# Substitutions in a nanobody directed at an ArsR family regulator

The surface covered by this nanobody is a largely hydrophobic patch of helices and connecting loops, edged with charged residues, on an ArsR family transcriptional regulator from a Nitrososphaeria archaeon. None of the designs has been made or assayed; all structures and binding effects are computed.

Target sequence: MKSLMSLSRGRRKILETLAKFGEANISKIIRHTSLNYKVVNVYLKEMESLGLVKERKFGRVRMFRLYDSETLMRMLYNST

Starting nanobody: EVQLVESGGGLVQAGGSLRLSCVASGIISSNNILAWYRQPPGNERDWVATIWGSFIRYADSVKGRFTVSRDNAKNTLYLQMNSLEPEDTATYYCWDLDADIWGQGTLVTVSS

Structure prediction before any mutation:
Amino acid sequence: MKSLMSLSRGRRKILETLAKFGEANISKIIRHTSLNYKVVNVYLKEMESLGLVKERKFGRVRMFRLYDSETLMRMLYNST
Amino acid sequence: EVQLVESGGGLVQAGGSLRLSCVASGIISSNNILAWYRQPPGNERDWVATIWGSFIRYADSVKGRFTVSRDNAKNTLYLQMNSLEPEDTATYYCWDLDADIWGQGTLVTVSS
């Protein structure tokens, strides 16, 4: 059984990765979060449905970015 | 274990207002990602709004009419619904992304 903190940390790591790089594909997210593909894909779909993340396609590559980078960056780096 | 309880639903005339509450049994911090969803009769749940600290996002269908807010001291998430229309009829649920839990819902019926 996964802990609530572990699950929350994974989602936050994805958001932090996108904040750091501006835009990233799934491979880059996996590399920087140490989460597997299935987890990253599920979390990205959740975050897109919540209006946190937006997907764009560049050819065959799925690119992801924060919906409002300025506000979300403030939340990630000024949160307590 | 965190539990969420929605309340404040009811029958309201079109053009009216309601304020929904979602009370958490655990501590809600500004770092929790919380959302409102709604499920119209016979349909799937639709996203309504998300709040994460100062980050707030609304579905296009409710922008300008609904306002999400929270009171950390009371561990409560609010949804102020103004200018209600019959299409807003649904069971409204709150959701804590980090805990992946849902409340039991509160029914809002908007009559024409």
């Amino acid at each position: 059984m996964k802990s609530l903190m572990s699950l929350s940390r994974g989602r936050r790591k994805i958001l932090e990765t996108l904040a750091k790089f501006g835009e990233a594909n799934i491979s880059k997210i996996i590399r920087h979060t140490s989460l597997n593909y299935k987890v990253v894909n599920v979390y990205l779909k959740e975050m897109e449905s919540l209006g946190l993340v937006k997907e764009r396609k560049f050819g065959r590559v799925r690119m992801f970015r924060l919906y409002d980078s300025e506000t979300l960056m403030r939340m990630l780096y000024n949160s307590t | 274990e965190v539990q969420l309880v929605e309340s404040g639903g009811g029958l309201v005339q079109a053009g009216g207002s309601l304020r929904l509450s979602c009370v958490a049994s655990g501590i809600i911090s500004s770092n929790n990602i919380l959302a409102w969803y709604r499920q119209p009769p016979g349909n799937e749940r639709d996203w309504v709004a998300t709040i994460w600290g100062s980050f707030i996002r609304y579905a296009d269908s409710v922008k300008g009419r609904f306002t999400v807010s929270r009171d950390n001291a009371k561990n409560t998430l609010y949804l102020q619904m103004n200018s209600l229309e019959p299409e807003d009829t649904a069971t409204y649920y709150c959701w804590d992304l980090d805990a992946d839990i849902w409340g039991q819902g509160t029914l809002v019926t908007v009559s024409s």

Numbering is sequential along each chain and follows no antibody scheme. At the outset, nanobody CDR2 residues W52 and F55 cover a target patch that includes L15, L52, L72 and M75. Framework residues Y37 and W47 and CDR3 residues W95 and L97 gather around target L50, while CDR1 and CDR3 both reach target R12. Each variant is built on, and compared with, the working design, which is initially the starting nanobody.

## 1. Positions 31 and 98

With N31→S + D98→T, computed binding goes down. In CDR1, N31 hydrogen-bonds through its backbone to target R12 and touches S79. In CDR3, D98 forms a salt bridge with target R12 and a backbone hydrogen bond to S8. The variant cannot be placed reliably, so neither its contacts nor the share of each substitution is known. The starting nanobody is kept.

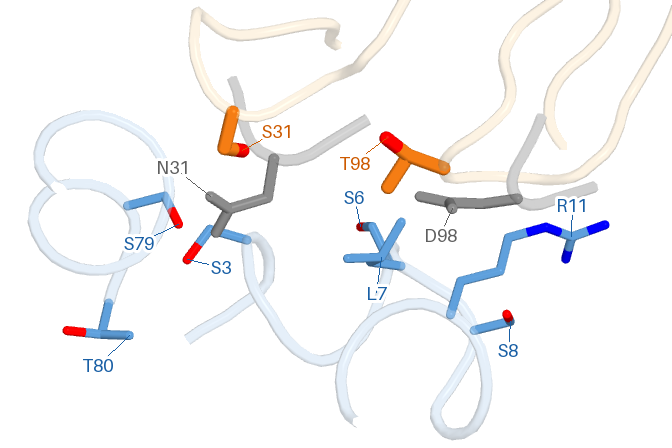
N31→S + D98→T near target S6, L7, S8, R11 and S79, with old side chains gray, new ones orange and target residues blue. Dashes in these pictures mark polar contacts in a single prediction; the description keeps to bonds found in a majority of the models.

## 2. Position 98

D98→N is predicted to be beneficial. The links to target R12 and S8 give way to a hydrogen bond with the M5 backbone and contact with S6 and L7. The nanobody shifts: its I33 moves from target L52 to L7, W52 picks up target L52, and T50 meets target L50. Unlike a carboxylate, an amide can donate a hydrogen bond, which may suit the exposed backbone of the target's N-terminal loop. This variant becomes the working design.

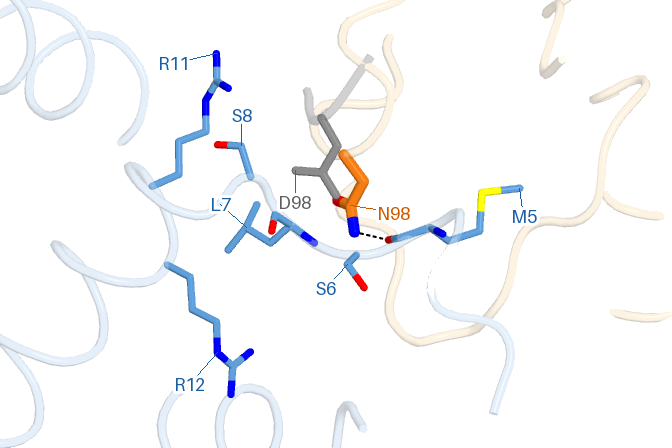
D98→N beside target M5, S6, L7, S8 and R12.

## 3. Positions 54 and 97

The pair S54→L + L97→V is computed to be favorable. In CDR2, S54 only grazes target T71, R74 and M75, whereas leucine rests against M75, a plausible hydrophobic match. In CDR3, L97 reaches target L7, R11, E46 and L50, and the shorter valine keeps only L50. Nanobody F55 gains target Y67, while N31 and T50 lose their packing against target S79 and L50, respectively. Either substitution could account for the gain, and both are carried forward.

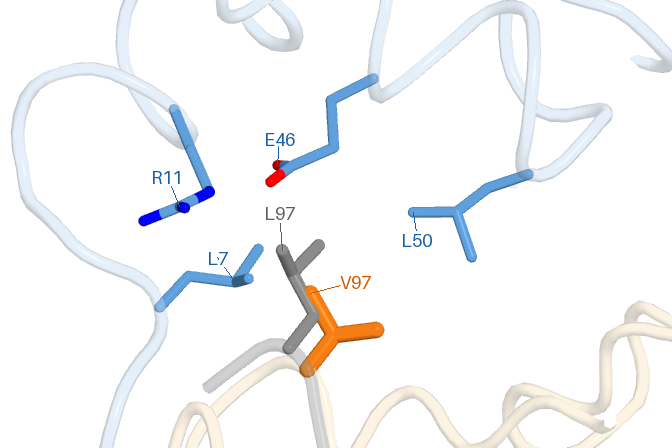
L97→V among target L7, R11, E46 and L50.

## 4. Positions 27 and 55

I27→F + F55→L is predicted to be severely damaging. I27 in CDR1 has no stable contact, but the F55 ring lies among target G51, L52, Y67, D68, T71 and L72. No dependable binding geometry emerges for the variant. Leucine is hydrophobic but lacks the broad, flat face of a ring, making it the likelier cause, although the pairing leaves this open. Both substitutions are discarded.

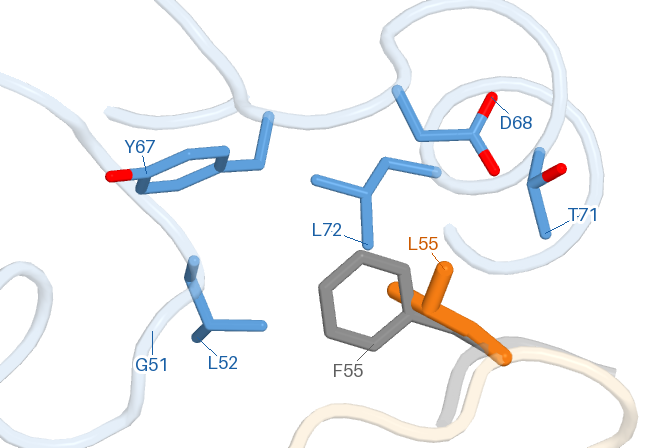
F55→L laid onto the earlier design's pose, among target G51, L52, Y67, D68, T71 and L72.

## 5. Positions 96 and 98

For D96→L + N98→H in CDR3, computed binding goes down sharply. L96 reaches target L4, where aspartate had no regular partner. H98 touches target S6, L7 and R11 but loses the asparagine's hydrogen bond to M5. Nanobody V2 and I28 also meet target L4 and I27 meets M1, while I33 loses target L7 and W52 loses target L52. The added hydrophobic contacts apparently fail to offset these losses, and the working design stands.

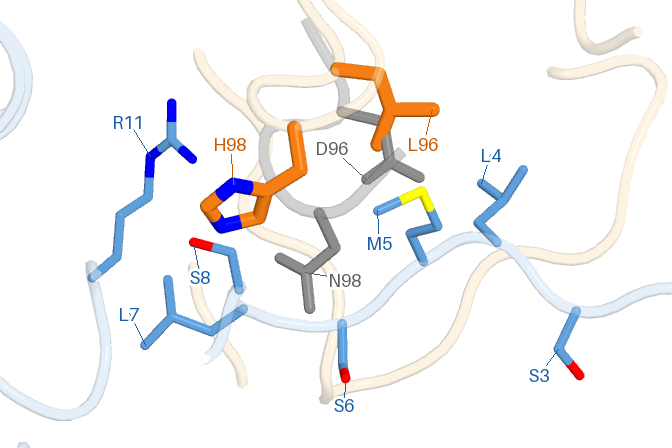
D96→L + N98→H along target L4, M5, S6, L7 and R11.

## 6. Positions 50 and 98

T50→S + N98→S is computed to be highly unfavorable. Both original side chains hydrogen-bond to the target backbone, T50 from CDR2 to L50, and N98 to M5. The variant's position on the target is uncertain. Serine keeps a hydroxyl at 50 but lacks threonine's methyl group, and at 98 it may be too short to replace the amide. The effects cannot be separated, and neither substitution is retained.

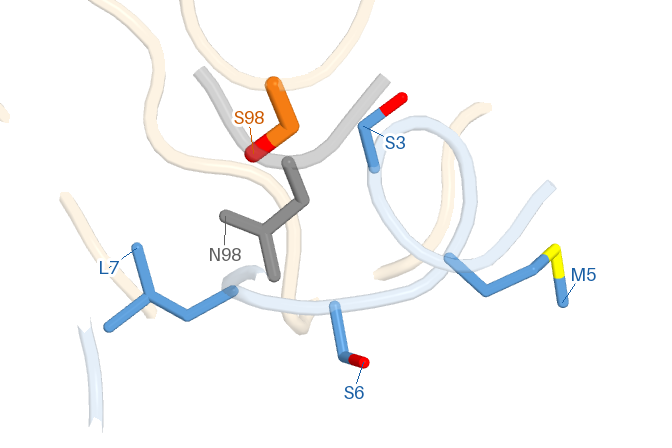
N98→S near target S3, M5, S6 and L7.

## 7. Position 98

The reversion N98→D is predicted to be strongly deleterious. Aspartate recovers the salt bridge with target R12 and the backbone hydrogen bond to S8, but gives up M5, S6 and L7. Nanobody N31 again bonds to target R12, I33 returns from target L7 to L52, and F55 loses target Y67. As in variant 2, the amide's hold on the loop appears to be worth more than this charge pair. N98 stays.

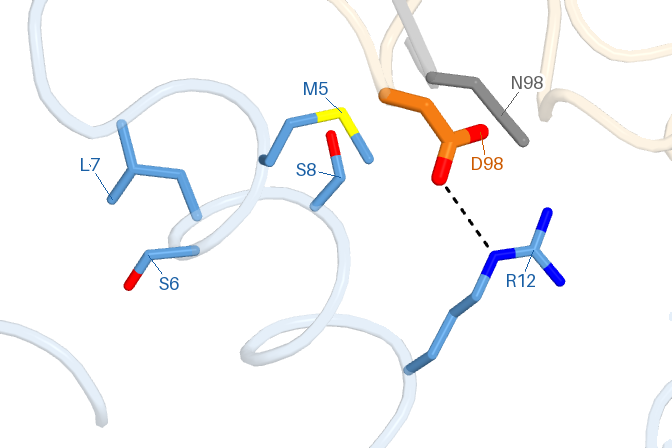
N98→D beside target M5, S6, L7, S8 and R12.

## 8. Position 55

On introducing F55→P, computed binding goes down steeply. The modelled complex is too uncertain to yield contacts. Proline removes the aromatic ring from the site between target L52, Y67 and L72 and also constrains the CDR2 backbone, either of which could be responsible. The variant is dropped.

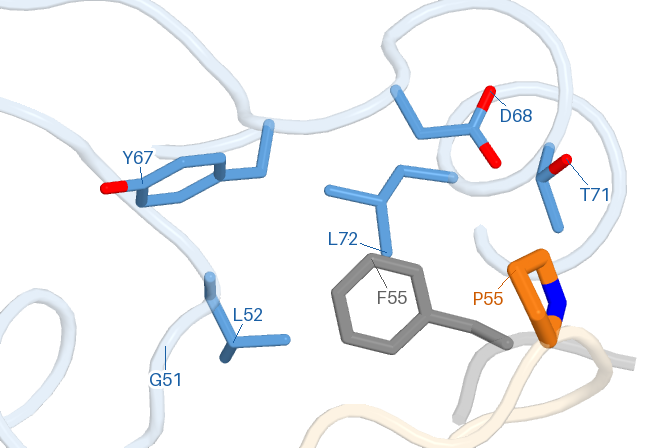
F55→P laid onto the earlier design's pose, near target L52, Y67, T71 and L72.

## 9. Positions 29 and 55

S29→N + F55→Y is predicted to be neutral. S29 in CDR1 only brushes target L4, and asparagine finds no lasting partner. Tyrosine keeps the ring's contacts except that with target Y67, and it hydrogen-bonds to the target G51 backbone. Nanobody R57 loses its own bond to that backbone, so one interaction may simply replace another. The working design is unchanged.

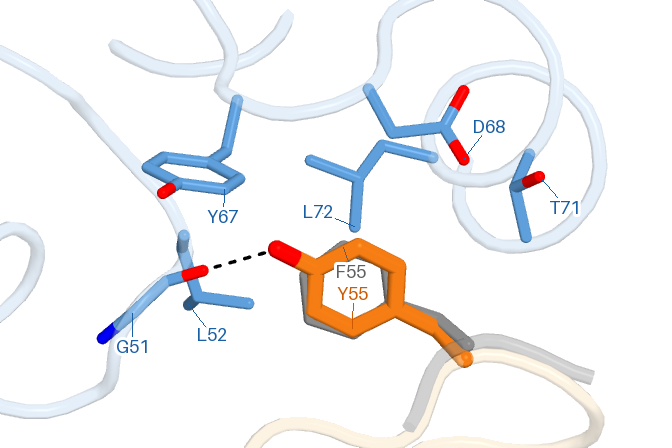
F55→Y among target G51, L52, Y67, D68, T71 and L72.

## 10. Positions 29 and 33

The CDR1 pair S29→T + I33→W is predicted to be very damaging. S29 is marginal to the interface, whereas I33 sits against target L7. The variant has no well-defined placement. Crowding by the much larger tryptophan is a reasonable explanation, though threonine is not tested separately. Neither substitution is adopted.

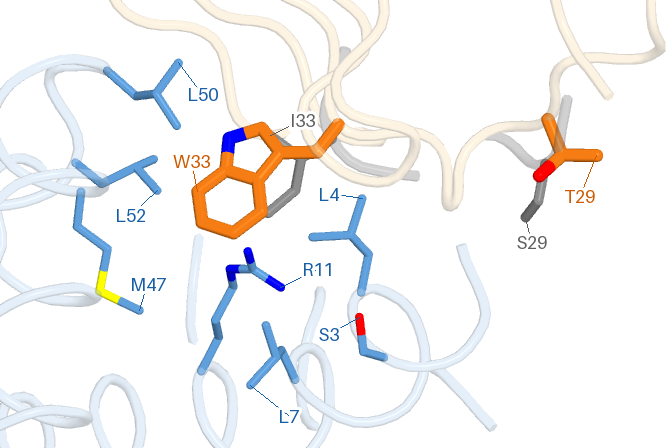
S29→T + I33→W near target L4, L7, M47, L50 and L52.

## 11. Position 55

F55→T is computed to be markedly unfavorable, and the variant cannot be docked with any certainty. A small, polar side chain probably leaves uncovered much of the surface that phenylalanine fills between target L52, Y67 and L72. Because threonine lacks proline's backbone constraint, this single substitution points more directly to the loss of the ring. F55 is kept.

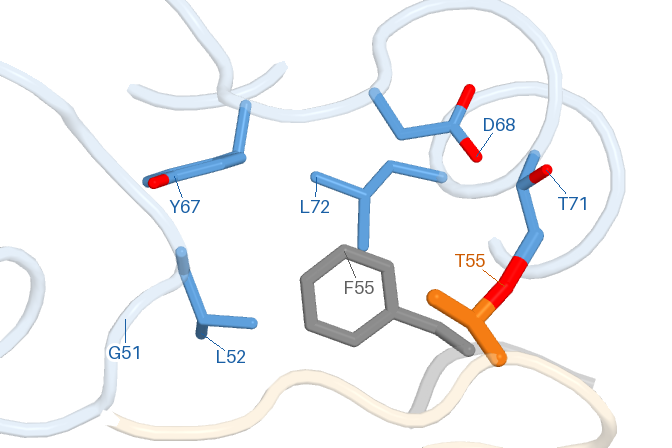
F55→T near target L52, Y67, T71 and L72.

## 12. Positions 27 and 55

With I27→H + F55→N, computed binding goes down by a wide margin. Again the complex is poorly determined. I27 has no stable contact to lose, while asparagine offers a short amide to a site lined by target leucines and a tyrosine. Position 55 is thus the likelier source of the loss, and the pair is set aside.

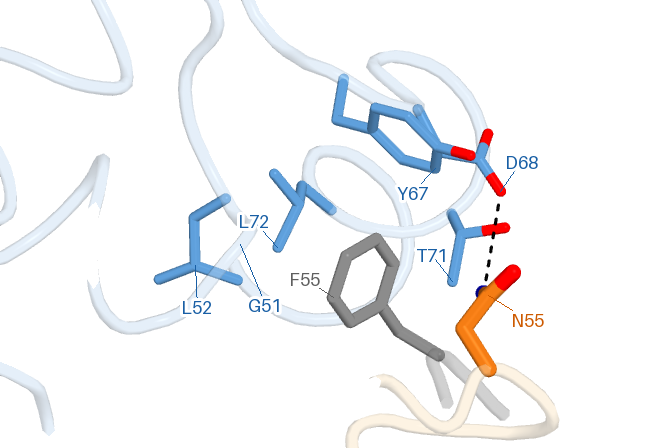
F55→N near target G51, L52, Y67, D68 and L72.

## 13. Positions 26 and 55

G26→P + F55→V is predicted to be highly deleterious. G26 makes no consistent target contact, although proline could distort CDR1. Valine is nonpolar but seems too small to span the surface from target G51 to L72. No reliable model of the complex is available to distinguish these explanations. The working design remains in place.

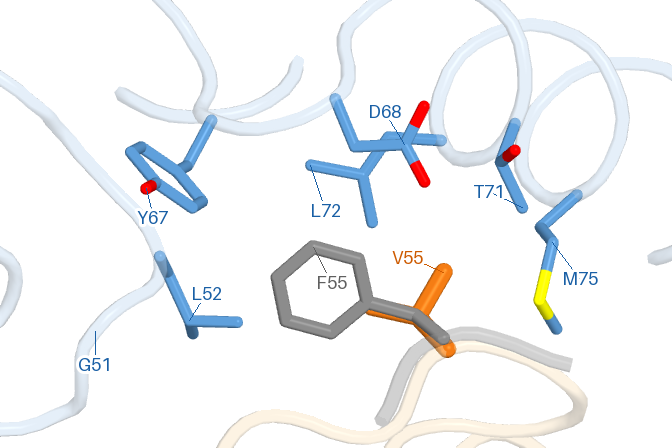
F55→V near target G51, L52, Y67, L72 and M75.

## 14. Positions 27 and 55

I27→Q + F55→Y is predicted to be tolerated, with no clear gain. Glutamine comes only lightly against target M5. Tyrosine stays on target L52, D68, T71 and L72, loses Y67, and again takes over the G51 backbone hydrogen bond from nanobody R57. The agreement with variant 9 suggests that the ring matters and the hydroxyl adds little. Neither substitution is carried forward.

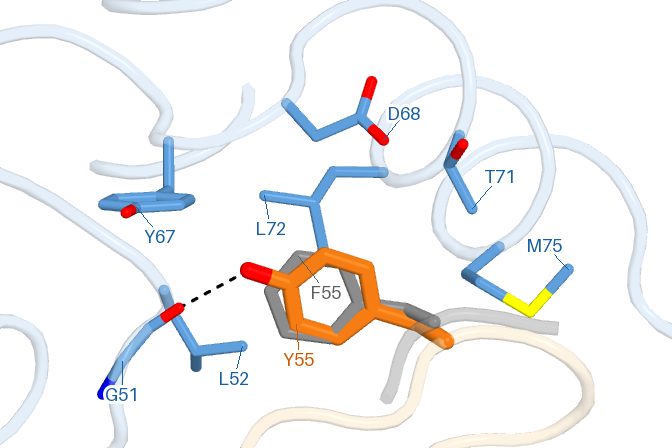
F55→Y among target G51, L52, D68, T71 and L72.

## 15. Positions 26 and 31

After G26→L + N31→F in CDR1, computed binding is essentially unchanged. Leucine, like glycine, makes no persistent contact. N31 now only skims target M75, N78 and T80, and phenylalanine instead leans on S79. A small polar residue at the edge of the site probably offers a ring little to bury. The working design is retained.

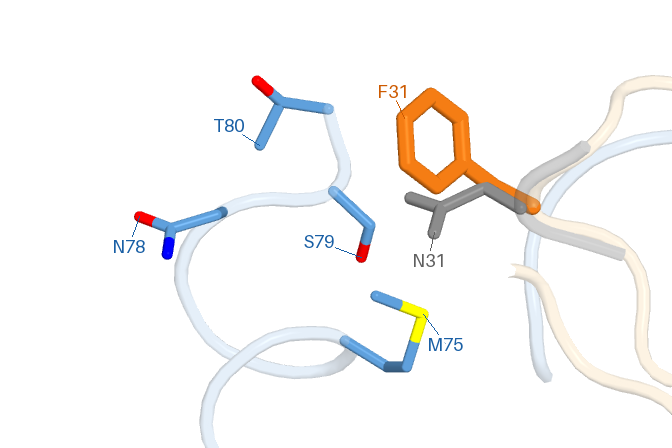
N31→F near target M75, N78, S79 and T80.

## 16. Position 52

W52→Y in CDR2 is computed to be unfavorable. Tryptophan spans target L15, L52, L72, M75 and L76, whereas tyrosine keeps only L72 and M75. It adds a hydrogen bond to the M75 backbone, and nanobody N31 regains target S79. These polar partners seem poor compensation for the leucines that the larger indole reaches. W52 stays.

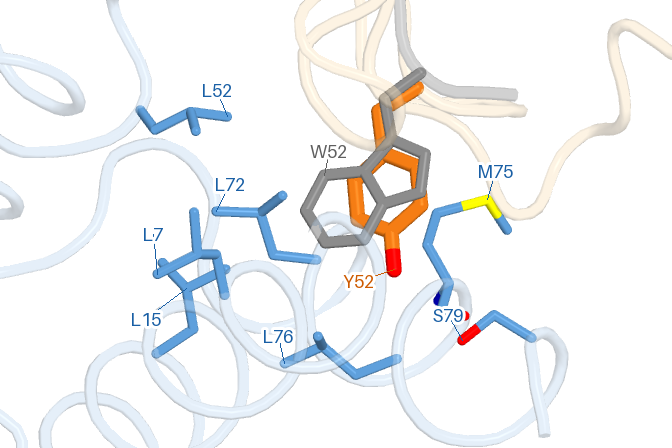
W52→Y among target L15, L52, L72, M75 and L76.

## 17. Positions 28 and 100

I28→N + D100→E is predicted to be strongly advantageous. Neither original residue has a steady partner. In CDR1, N28 lies against target L4 and forms a backbone-to-backbone hydrogen bond with S3, which may reflect loop shape more than amide chemistry. In CDR3, E100 lies along target R11 and forms a salt bridge with it, plausibly because glutamate reaches farther than aspartate.

Nanobody I27 also gains target M5 and V97 gains R11, while W52 loses target L52 and W95 loses target E46 and L50. The benefit cannot be assigned to either substitution alone, and both enter the working design.

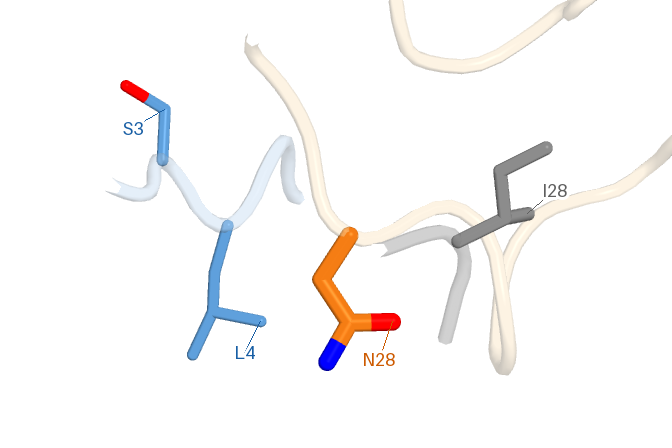
I28→N beside target S3 and L4.

## The resulting design and what the target favors

The best design overall carries I28→N + S54→L + L97→V + D98→N + D100→E. Its predicted binding is far better than that of the starting nanobody, and its interface is modelled with confidence.

Final nanobody: EVQLVESGGGLVQAGGSLRLSCVASGINSSNNILAWYRQPPGNERDWVATIWGLFIRYADSVKGRFTVSRDNAKNTLYLQMNSLEPEDTATYYCWDVNAEIWGQGTLVTVSS

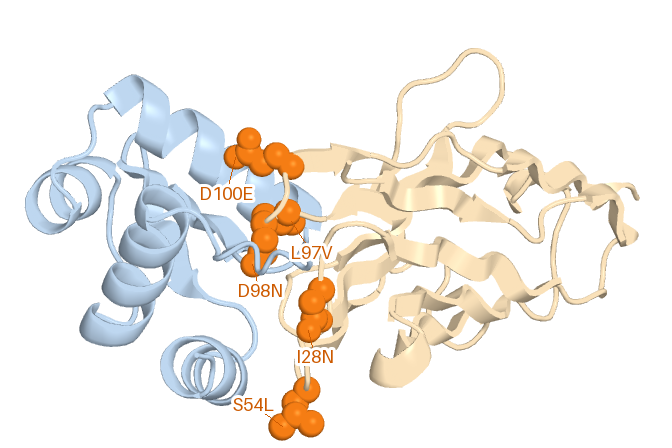
The final complex, with the target pale blue, the nanobody pale orange and side chains that differ from the start as orange spheres.

The predictions favor large aromatic side chains in CDR2: tryptophan at 52 over target L15, L72, M75 and L76, and phenylalanine or tyrosine at 55 against target L52, T71 and L72. Around target S49, L50 and G51, the interface rests on nanobody Y37, W47, T50, R57 and V97, which combine hydrophobic packing with hydrogen bonds, though none is tested alone.

Along the target's N-terminal loop, the predictions favor asparagine at 98, bonded to the M5 backbone, with I27, I33 and A99 supplying nonpolar contacts to target M5 and L7. They also favor N28 by target S3 and L4 together with E100 at target R11, and L54 together with V97, although each is supported only as a pair.

The clearest things to avoid are a non-aromatic residue at 55, the smaller tyrosine ring at 52, and aspartate at 98, despite its salt bridge with target R12. Histidine, serine or threonine at 98, serine at 50 and tryptophan at 33 are also suspect, but each appears only alongside another substitution.